Side-chain requirements of a minibinder against a PrtN family protein

A protein surface rich in arginine and glutamine poses an awkward chemical problem: its long, polar side chains are flexible and well solvated, so a binder must compensate for the water it displaces. The site considered here, on a pyocin activator PrtN family protein from Xanthomonadaceae, combined such residues with a leucine and neighbouring loops. All structures and binding effects described below were predicted by computation, and none was measured.

The target sequence was: MCVAEPAASPLGPTPEALEDLLTRDLLRTYGPLIGQEELWRALGYSSLDAFRQAQLRGTVPVRVFAVENRRGKFALAQDVANWLAHQYRRSGGDRLFTFSSTQ

The 94-residue starting binder was: SFEYEEEIKEILKVIEKIKPEDRSFAKFALEYFIEQLKEKGTKGALEVTRRFAEYDLDKSEKEMEELERKIKEALGDPELAFELLKERLEIEAQ

The two are predicted to dock like this:
Amino acid sequence: MCVAEPAASPLGPTPEALEDLLTRDLLRTYGPLIGQEELWRALGYSSLDAFRQAQLRGTVPVRVFAVENRRGKFALAQDVANWLAHQYRRSGGDRLFTFSSTQ
Amino acid sequence: SFEYEEEIKEILKVIEKIKPEDRSFAKFALEYFIEQLKEKGTKGALEVTRRFAEYDLDKSEKEMEELERKIKEALGDPELAFELLKERLEIEAQ
């Protein structure tokens, strides 16, 4: 019996496809660097203040860094896309893939 | 009853000089600093100050190296740890 290539779940994309879609969309919206004024929204914080509090607590889920000769702090759009895809999978994406694999 | 009441009062005076829209965050920073001091000692409290400084948009590598030196000197010295937090907040009040 031939083994077919793995295919996306009928209920959702593969993890790699989701990361690629999110990466494309974030790059289109923000470019490769997401500045602090947009970053808190992209990460789903309710306000800039909530984001600042998370920074003090050390719970922001992506690296935030300075870029030489640029004002402000940034995160890579790729890192945000990867994190978002991971959050989606934890919310139930793995259940859908696991359920599909038991057939 | 908390042993550092004078240090806290001095910081609250600095916070009152900060723009009104930023005072809530400054008060949170002080509260979290105190919580970390109680839970983890000066190491925890100084980590709050380090993170607060890291959010300064224009801080250079040289300025961060100087801050790390001051943090090292303040380990085990809660009064000096409060002084470093006050210094950071004074920048926000300017």

In the starting model, binder helices 2 and 3 met around the target's Leu56, while the end of helix 3 and the following loop reached the target's Arg71 to Lys73. Each design was made from, and compared with, the best so far, termed the baseline. Substitutions always refer to the binder.

The first design combined F28V and Y55H. Phe28, in helix 2, had rested against the target's Gln53, Leu56 and Arg57, and Tyr55, in helix 3, against its Gln55. Predicted affinity decreased sharply, and no reliable complex emerged. Both replacements were smaller and may have left the surface poorly covered, although their effects could not be separated.

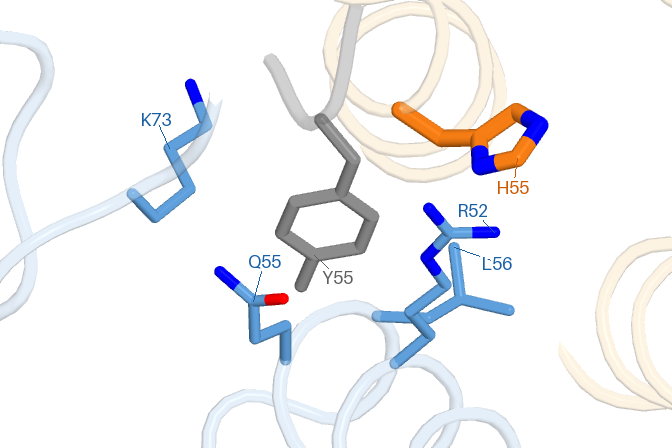
Y55H beside target Arg52, Gln55, Leu56 and Lys73, with the old side chain in gray, the new one in orange and target residues in blue. Each close-up shows one of several predicted models, with close polar atoms joined by dashes; the text goes by what most predictions agree on, which may be fewer bonds.

The second design introduced K27L, Y32F and E54Y. In helix 2, Lys27 had made no lasting target contact and Tyr32 had lain against the target's Leu56 and Arg57; the backbone of Glu54, in helix 3, had hydrogen-bonded to target Lys73. This design ranked higher and became the baseline. Leu27 stayed clear of the target, and Phe32 retained the tyrosine's contacts. Tyr54 kept the backbone bond, leaned against Lys73 and added a hydrogen bond to the backbone of target Val64. That longer reach plausibly outweighed the loss of a salt bridge between binder Asp22 and target Arg52, but no substitution was tested alone.

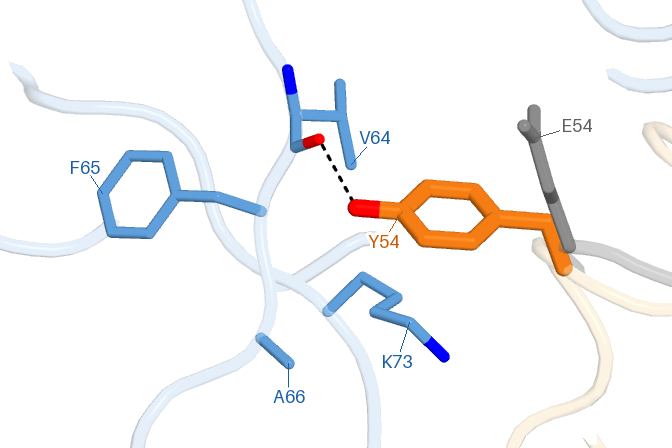
E54Y with target Val64, Phe65, Ala66 and Lys73.

Next came A29I in helix 2 and V48S in helix 3, where both original residues had only grazed the target's Leu56. The pair was strongly disfavored by the calculation, which could not place the binder with confidence. Such marginal contacts explained little, though added bulk or polarity may have disturbed the fit between the helices.

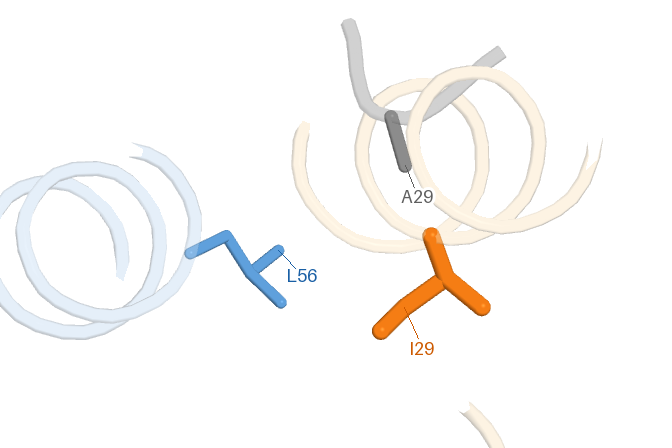
A29I near target Leu56.

The fourth design carried F25K, F28S and R51Y. Phe25, in helix 2, had covered the target's Arg52, Gln53 and Leu56, next to Phe28. Arg51, in helix 3, had touched target Leu56 and Gly58 and hydrogen-bonded to the backbone of Leu56 and Arg57. These changes were predicted to diminish binding greatly, leaving the binding mode uncertain. The likely cost was the removal of both rings together with a guanidinium group well suited to backbone carbonyls.

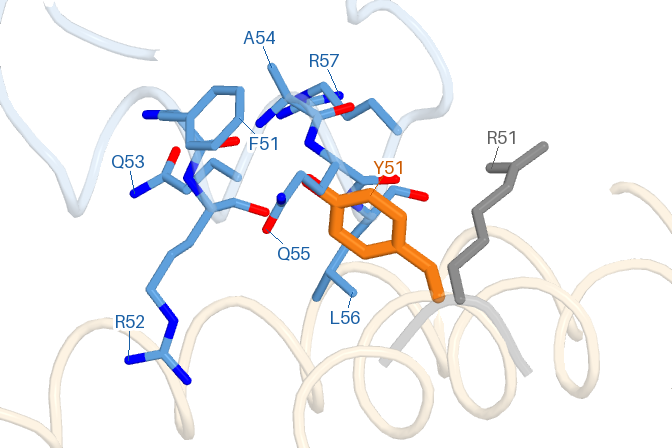
R51Y, laid onto the baseline's pose, with the target stretch from Phe51 to Arg57.

F28H and V48L then altered the ring that spanned target Gln53, Leu56 and Arg57 and the valine at the fringe of Leu56. The design ranked far lower. Leu48 remained peripheral, while His28 hydrogen-bonded to Gln53 and Arg57 and lay against Gln53 but no longer against Leu56. New polar bonds apparently did not repay the lost nonpolar contact, although the larger Leu48 could also have contributed.

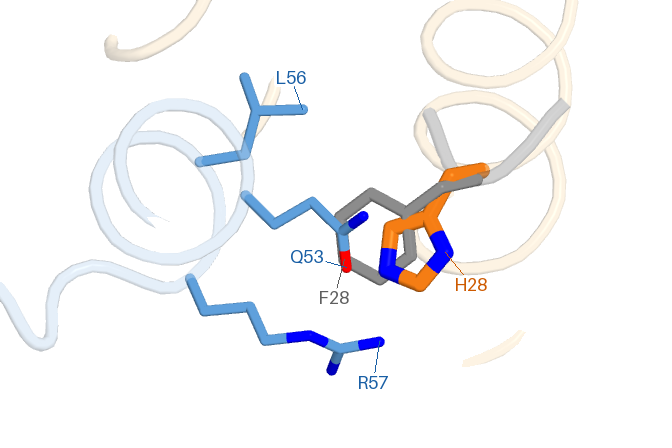
F28H facing target Gln53, Leu56 and Arg57.

The sixth design paired F28I, at the same ring, with A29K, at the alanine just reaching target Leu56. Predicted affinity fell steeply, and the model gave no dependable arrangement. Isoleucine preserved hydrophobicity but lacked a flat aromatic face, and lysine may have been too long and charged for its position.

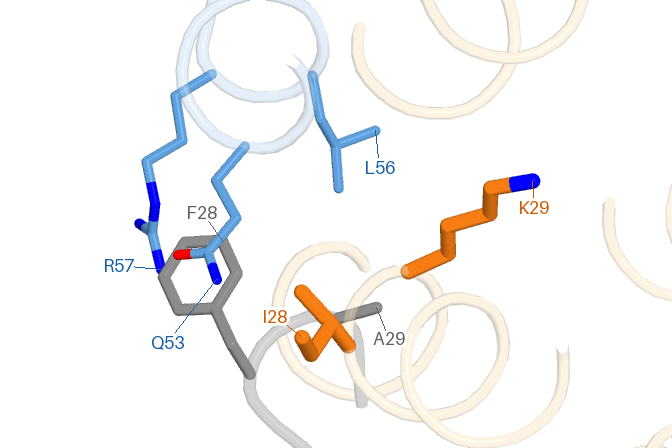
F28I and A29K with target Gln53, Leu56 and Arg57.

R51A, Y54A and L57S shortened side chains along helix 3. Arg51 had held the target backbone at Leu56 and Arg57, Tyr54 had engaged target Val64 and Lys73, and binder Leu57 had brushed Lys73. The calculation heavily disfavored the result and found no convincing complex, probably because the helix lost its side-chain grip on two parts of the site at once.

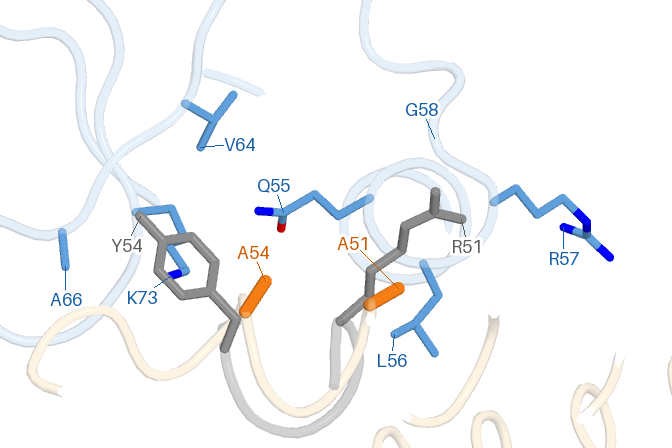
R51A and Y54A with target Gln55 to Gly58, Val64, Ala66 and Lys73.

The eighth design combined R51M, at the backbone-binding arginine, with Y55H. In this baseline, Tyr55 lay against the target's Gln55 and Val64, and its backbone hydrogen-bonded to Gln36. Binding was predicted to diminish markedly, with no well-defined pose. Methionine offered length without hydrogen-bond donors and histidine a smaller ring; either could have been responsible.

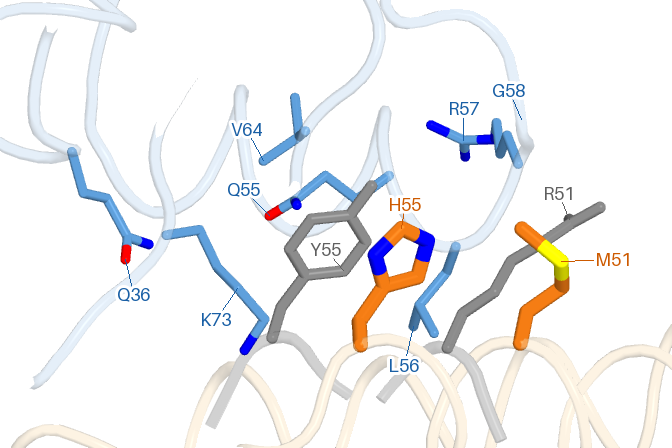
Y55H and R51M with target Gln36, Gln55 to Gly58, Val64 and Lys73.

F2L and F52W followed. Phe2, in the N-terminal loop, had no persistent target contact, whereas Phe52, in helix 3, rested on target Leu56. Predicted affinity increased, and both substitutions entered the baseline. Leu2 remained off the interface and Trp52 still met Leu56. Binder Val48, Arg51 and Tyr54 gained contacts with target Leu56, Gln55 and Val64, respectively, suggesting that helix 3 had settled more closely, though not showing which change caused it.

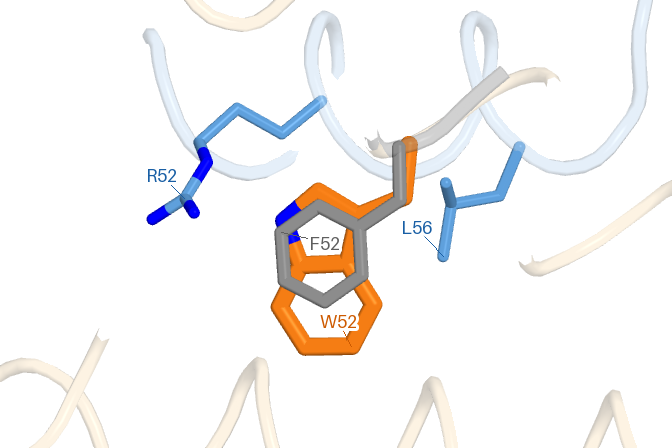
F52W beside target Arg52 and Leu56.

The tenth design comprised F25I, R51F and Y55F. Phe25 had covered target Arg52, Gln53 and Leu56, Arg51 had run along Gln55, Leu56 and Gly58 while bonding to the target backbone, and Tyr55 had contacted Gln36, Gln55 and Val64. It ranked far below the baseline and could not be positioned reliably. Hydrophobicity alone seemed insufficient, perhaps because Phe51 could not supply arginine's hydrogen bonds.

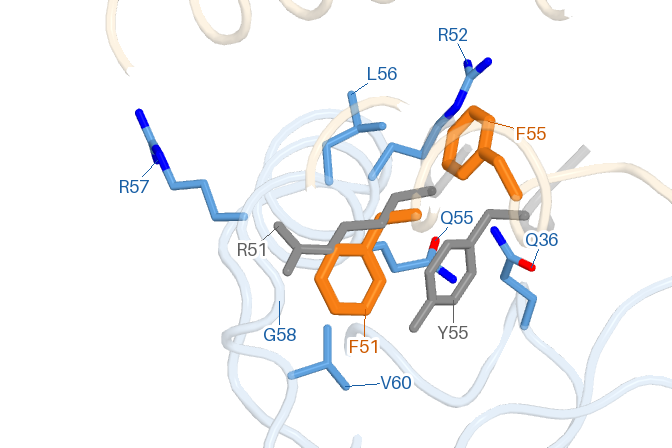
R51F and Y55F with target Gln36, Arg52, Gln55 to Gly58 and Val60.

F28Q and A29R placed polar residues where the binder's phenylalanine had spanned target Gln53, Leu56 and Arg57 and its alanine had skirted Leu56. A large decrease in affinity was predicted, and the orientation was unresolved. Both side chains were presumably poor neighbours for a leucine, and Arg29 also added positive charge near an already basic surface.

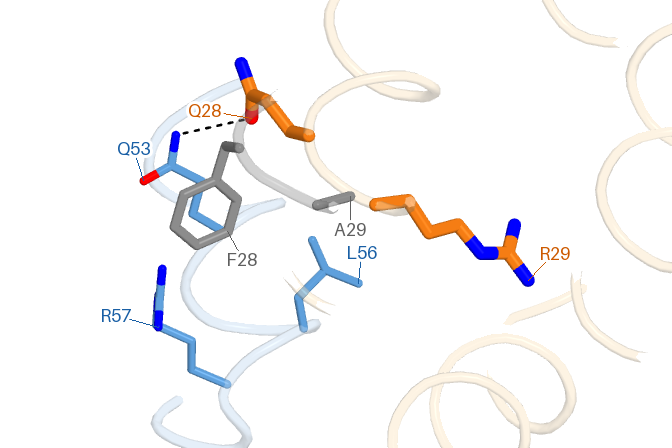
F28Q and A29R with target Gln53, Leu56 and Arg57.

The twelfth design joined F28Q to R51Y, replacing residues that had engaged target Leu56 and Arg57 from different helices. It was strongly disfavored by the calculation, with no trustworthy complex. Supplying a ring at position 51 while removing one at 28 probably reproduced neither the nonpolar cover nor the backbone bonds.

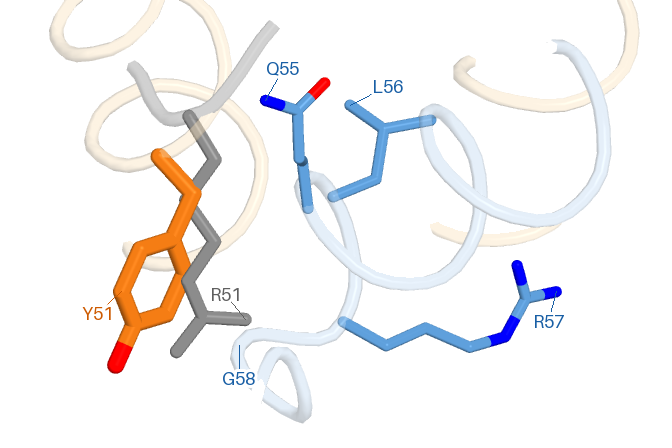
R51Y alongside target Gln55, Leu56, Arg57 and Gly58.

F25D, F28Y and R51M changed both helix 2 rings lying over target Gln53 and Leu56, along with the arginine bonded to the target backbone. The design ranked much lower, and its placement was uncertain. Any attraction between Asp25 and target Arg52 appeared inadequate to offset the losses, and the conservative F28Y could not be judged in such company.

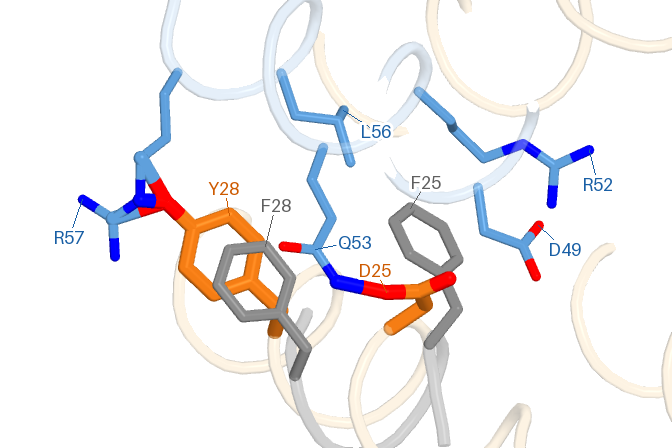
F25D and F28Y with target Asp49, Arg52, Gln53, Leu56 and Arg57.

I18V and K59Y both lay in binder loops, where Ile18 had no regular target contact and Lys59 only approached target Lys73. They were predicted to boost binding and were carried forward. Val18 stayed away from the target, while the backbone of Tyr59 hydrogen-bonded to Lys73. Binder Asp22 and Asp56 formed salt bridges with target Arg52, and Asp58 bonded to the backbone of target Gly72. The recently gained contacts of Val48 and Arg51 disappeared, as did the hydrogen bond from Tyr54 to Val64. Removing a positive charge near Lys73 may have let the loop seat better; nothing showed that the new ring itself touched the target.

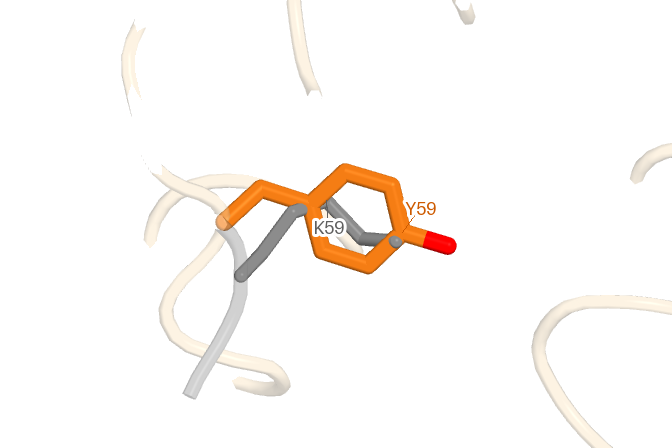
K59Y, with no target residue close enough to be drawn.

The fifteenth design introduced I11T, I34T and D56E. Ile11 and Ile34, in helices 1 and 2, had no sustained target contact, and Asp56, in helix 3, formed a salt bridge with target Arg52. Predicted affinity dropped substantially, and no credible pose remained. Since glutamate preserved the charge, the contacts offered no clear explanation; the threonines may have weakened the binder's own core.

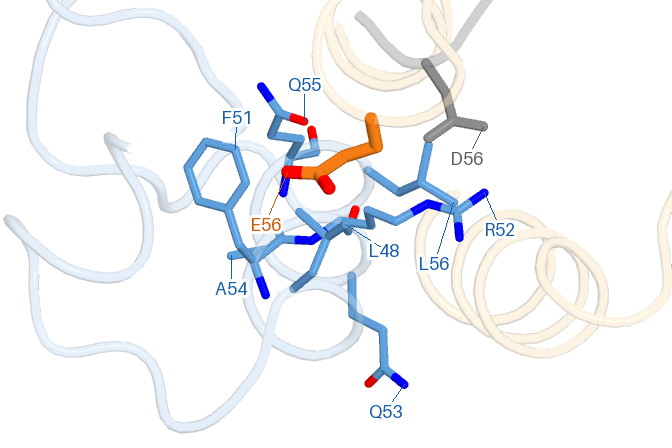
D56E, laid onto the baseline's pose, with target Leu48 and Phe51 to Leu56.

K43E, W52F and D56I all fell in helix 3. Lys43 had been off the interface, Trp52 had rested on target Leu56, and Asp56 had paired with target Arg52. The calculation favored this design, which became the baseline. Glu43 made no stable target contact, the restored Phe52 still met Leu56, and Ile56 lay against Arg52, which also lost a salt bridge to binder Glu92. Nonpolar contact with the arginine may have served in place of ion pairing, and K43E made the binder more negative opposite a basic site, but the contributions were not isolated.

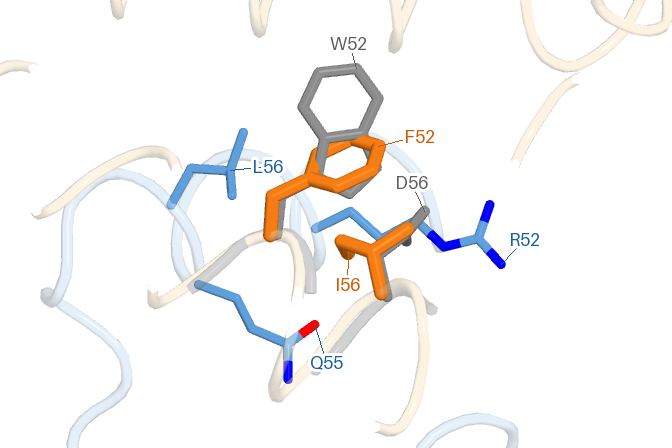
D56I and W52F with target Arg52, Gln55 and Leu56.

This design was the best overall, ranking far above the start with a confidently predicted interface. It retained F2L, I18V, K27L, Y32F, K43E, E54Y, D56I and K59Y.

Its sequence was: SLEYEEEIKEILKVIEKVKPEDRSFALFALEFFIEQLKEKGTEGALEVTRRFAYYILDYSEKEMEELERKIKEALGDPELAFELLKERLEIEAQ

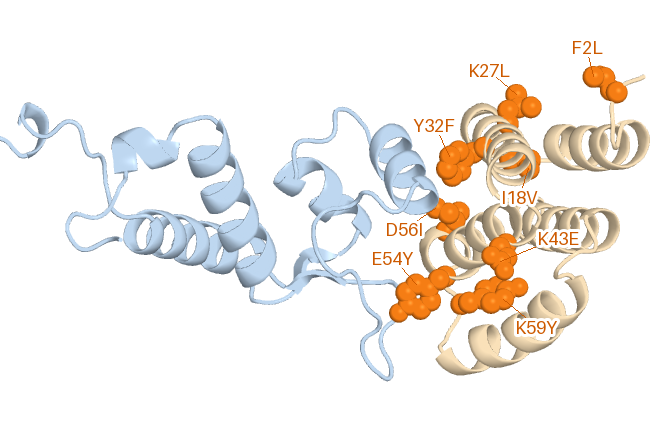
The final complex, with the target in pale blue, the binder in pale orange and side chains that differ from the start as orange spheres.

Taken together, the predictions favored an aromatic enclosure of the target's Leu56, formed by binder Phe25, Phe28, Phe32 and either phenylalanine or tryptophan at position 52, with binder Arg51 hydrogen-bonding to the adjacent target backbone. Beyond this centre, they favored binder Tyr55 against target Gln55 and Val64, and Tyr54, Asp58 and Tyr59 along the target loop bearing Lys73. Target Arg52 was accommodated by an acid at binder position 22 and a nonpolar side chain at 56, so not every salt bridge needed preserving.

Every design that replaced binder Phe25, Phe28, Arg51 or Tyr55 ranked far lower, as did those that enlarged Ala29, altered Val48 or made Ile11 and Ile34 polar. Because substitutions always came in groups, these were warnings of unequal certainty, best supported at positions 28 and 51. The calculations favored leaving that centre intact, avoiding smaller or more polar replacements for its rings, and making changes at the edges of the interface.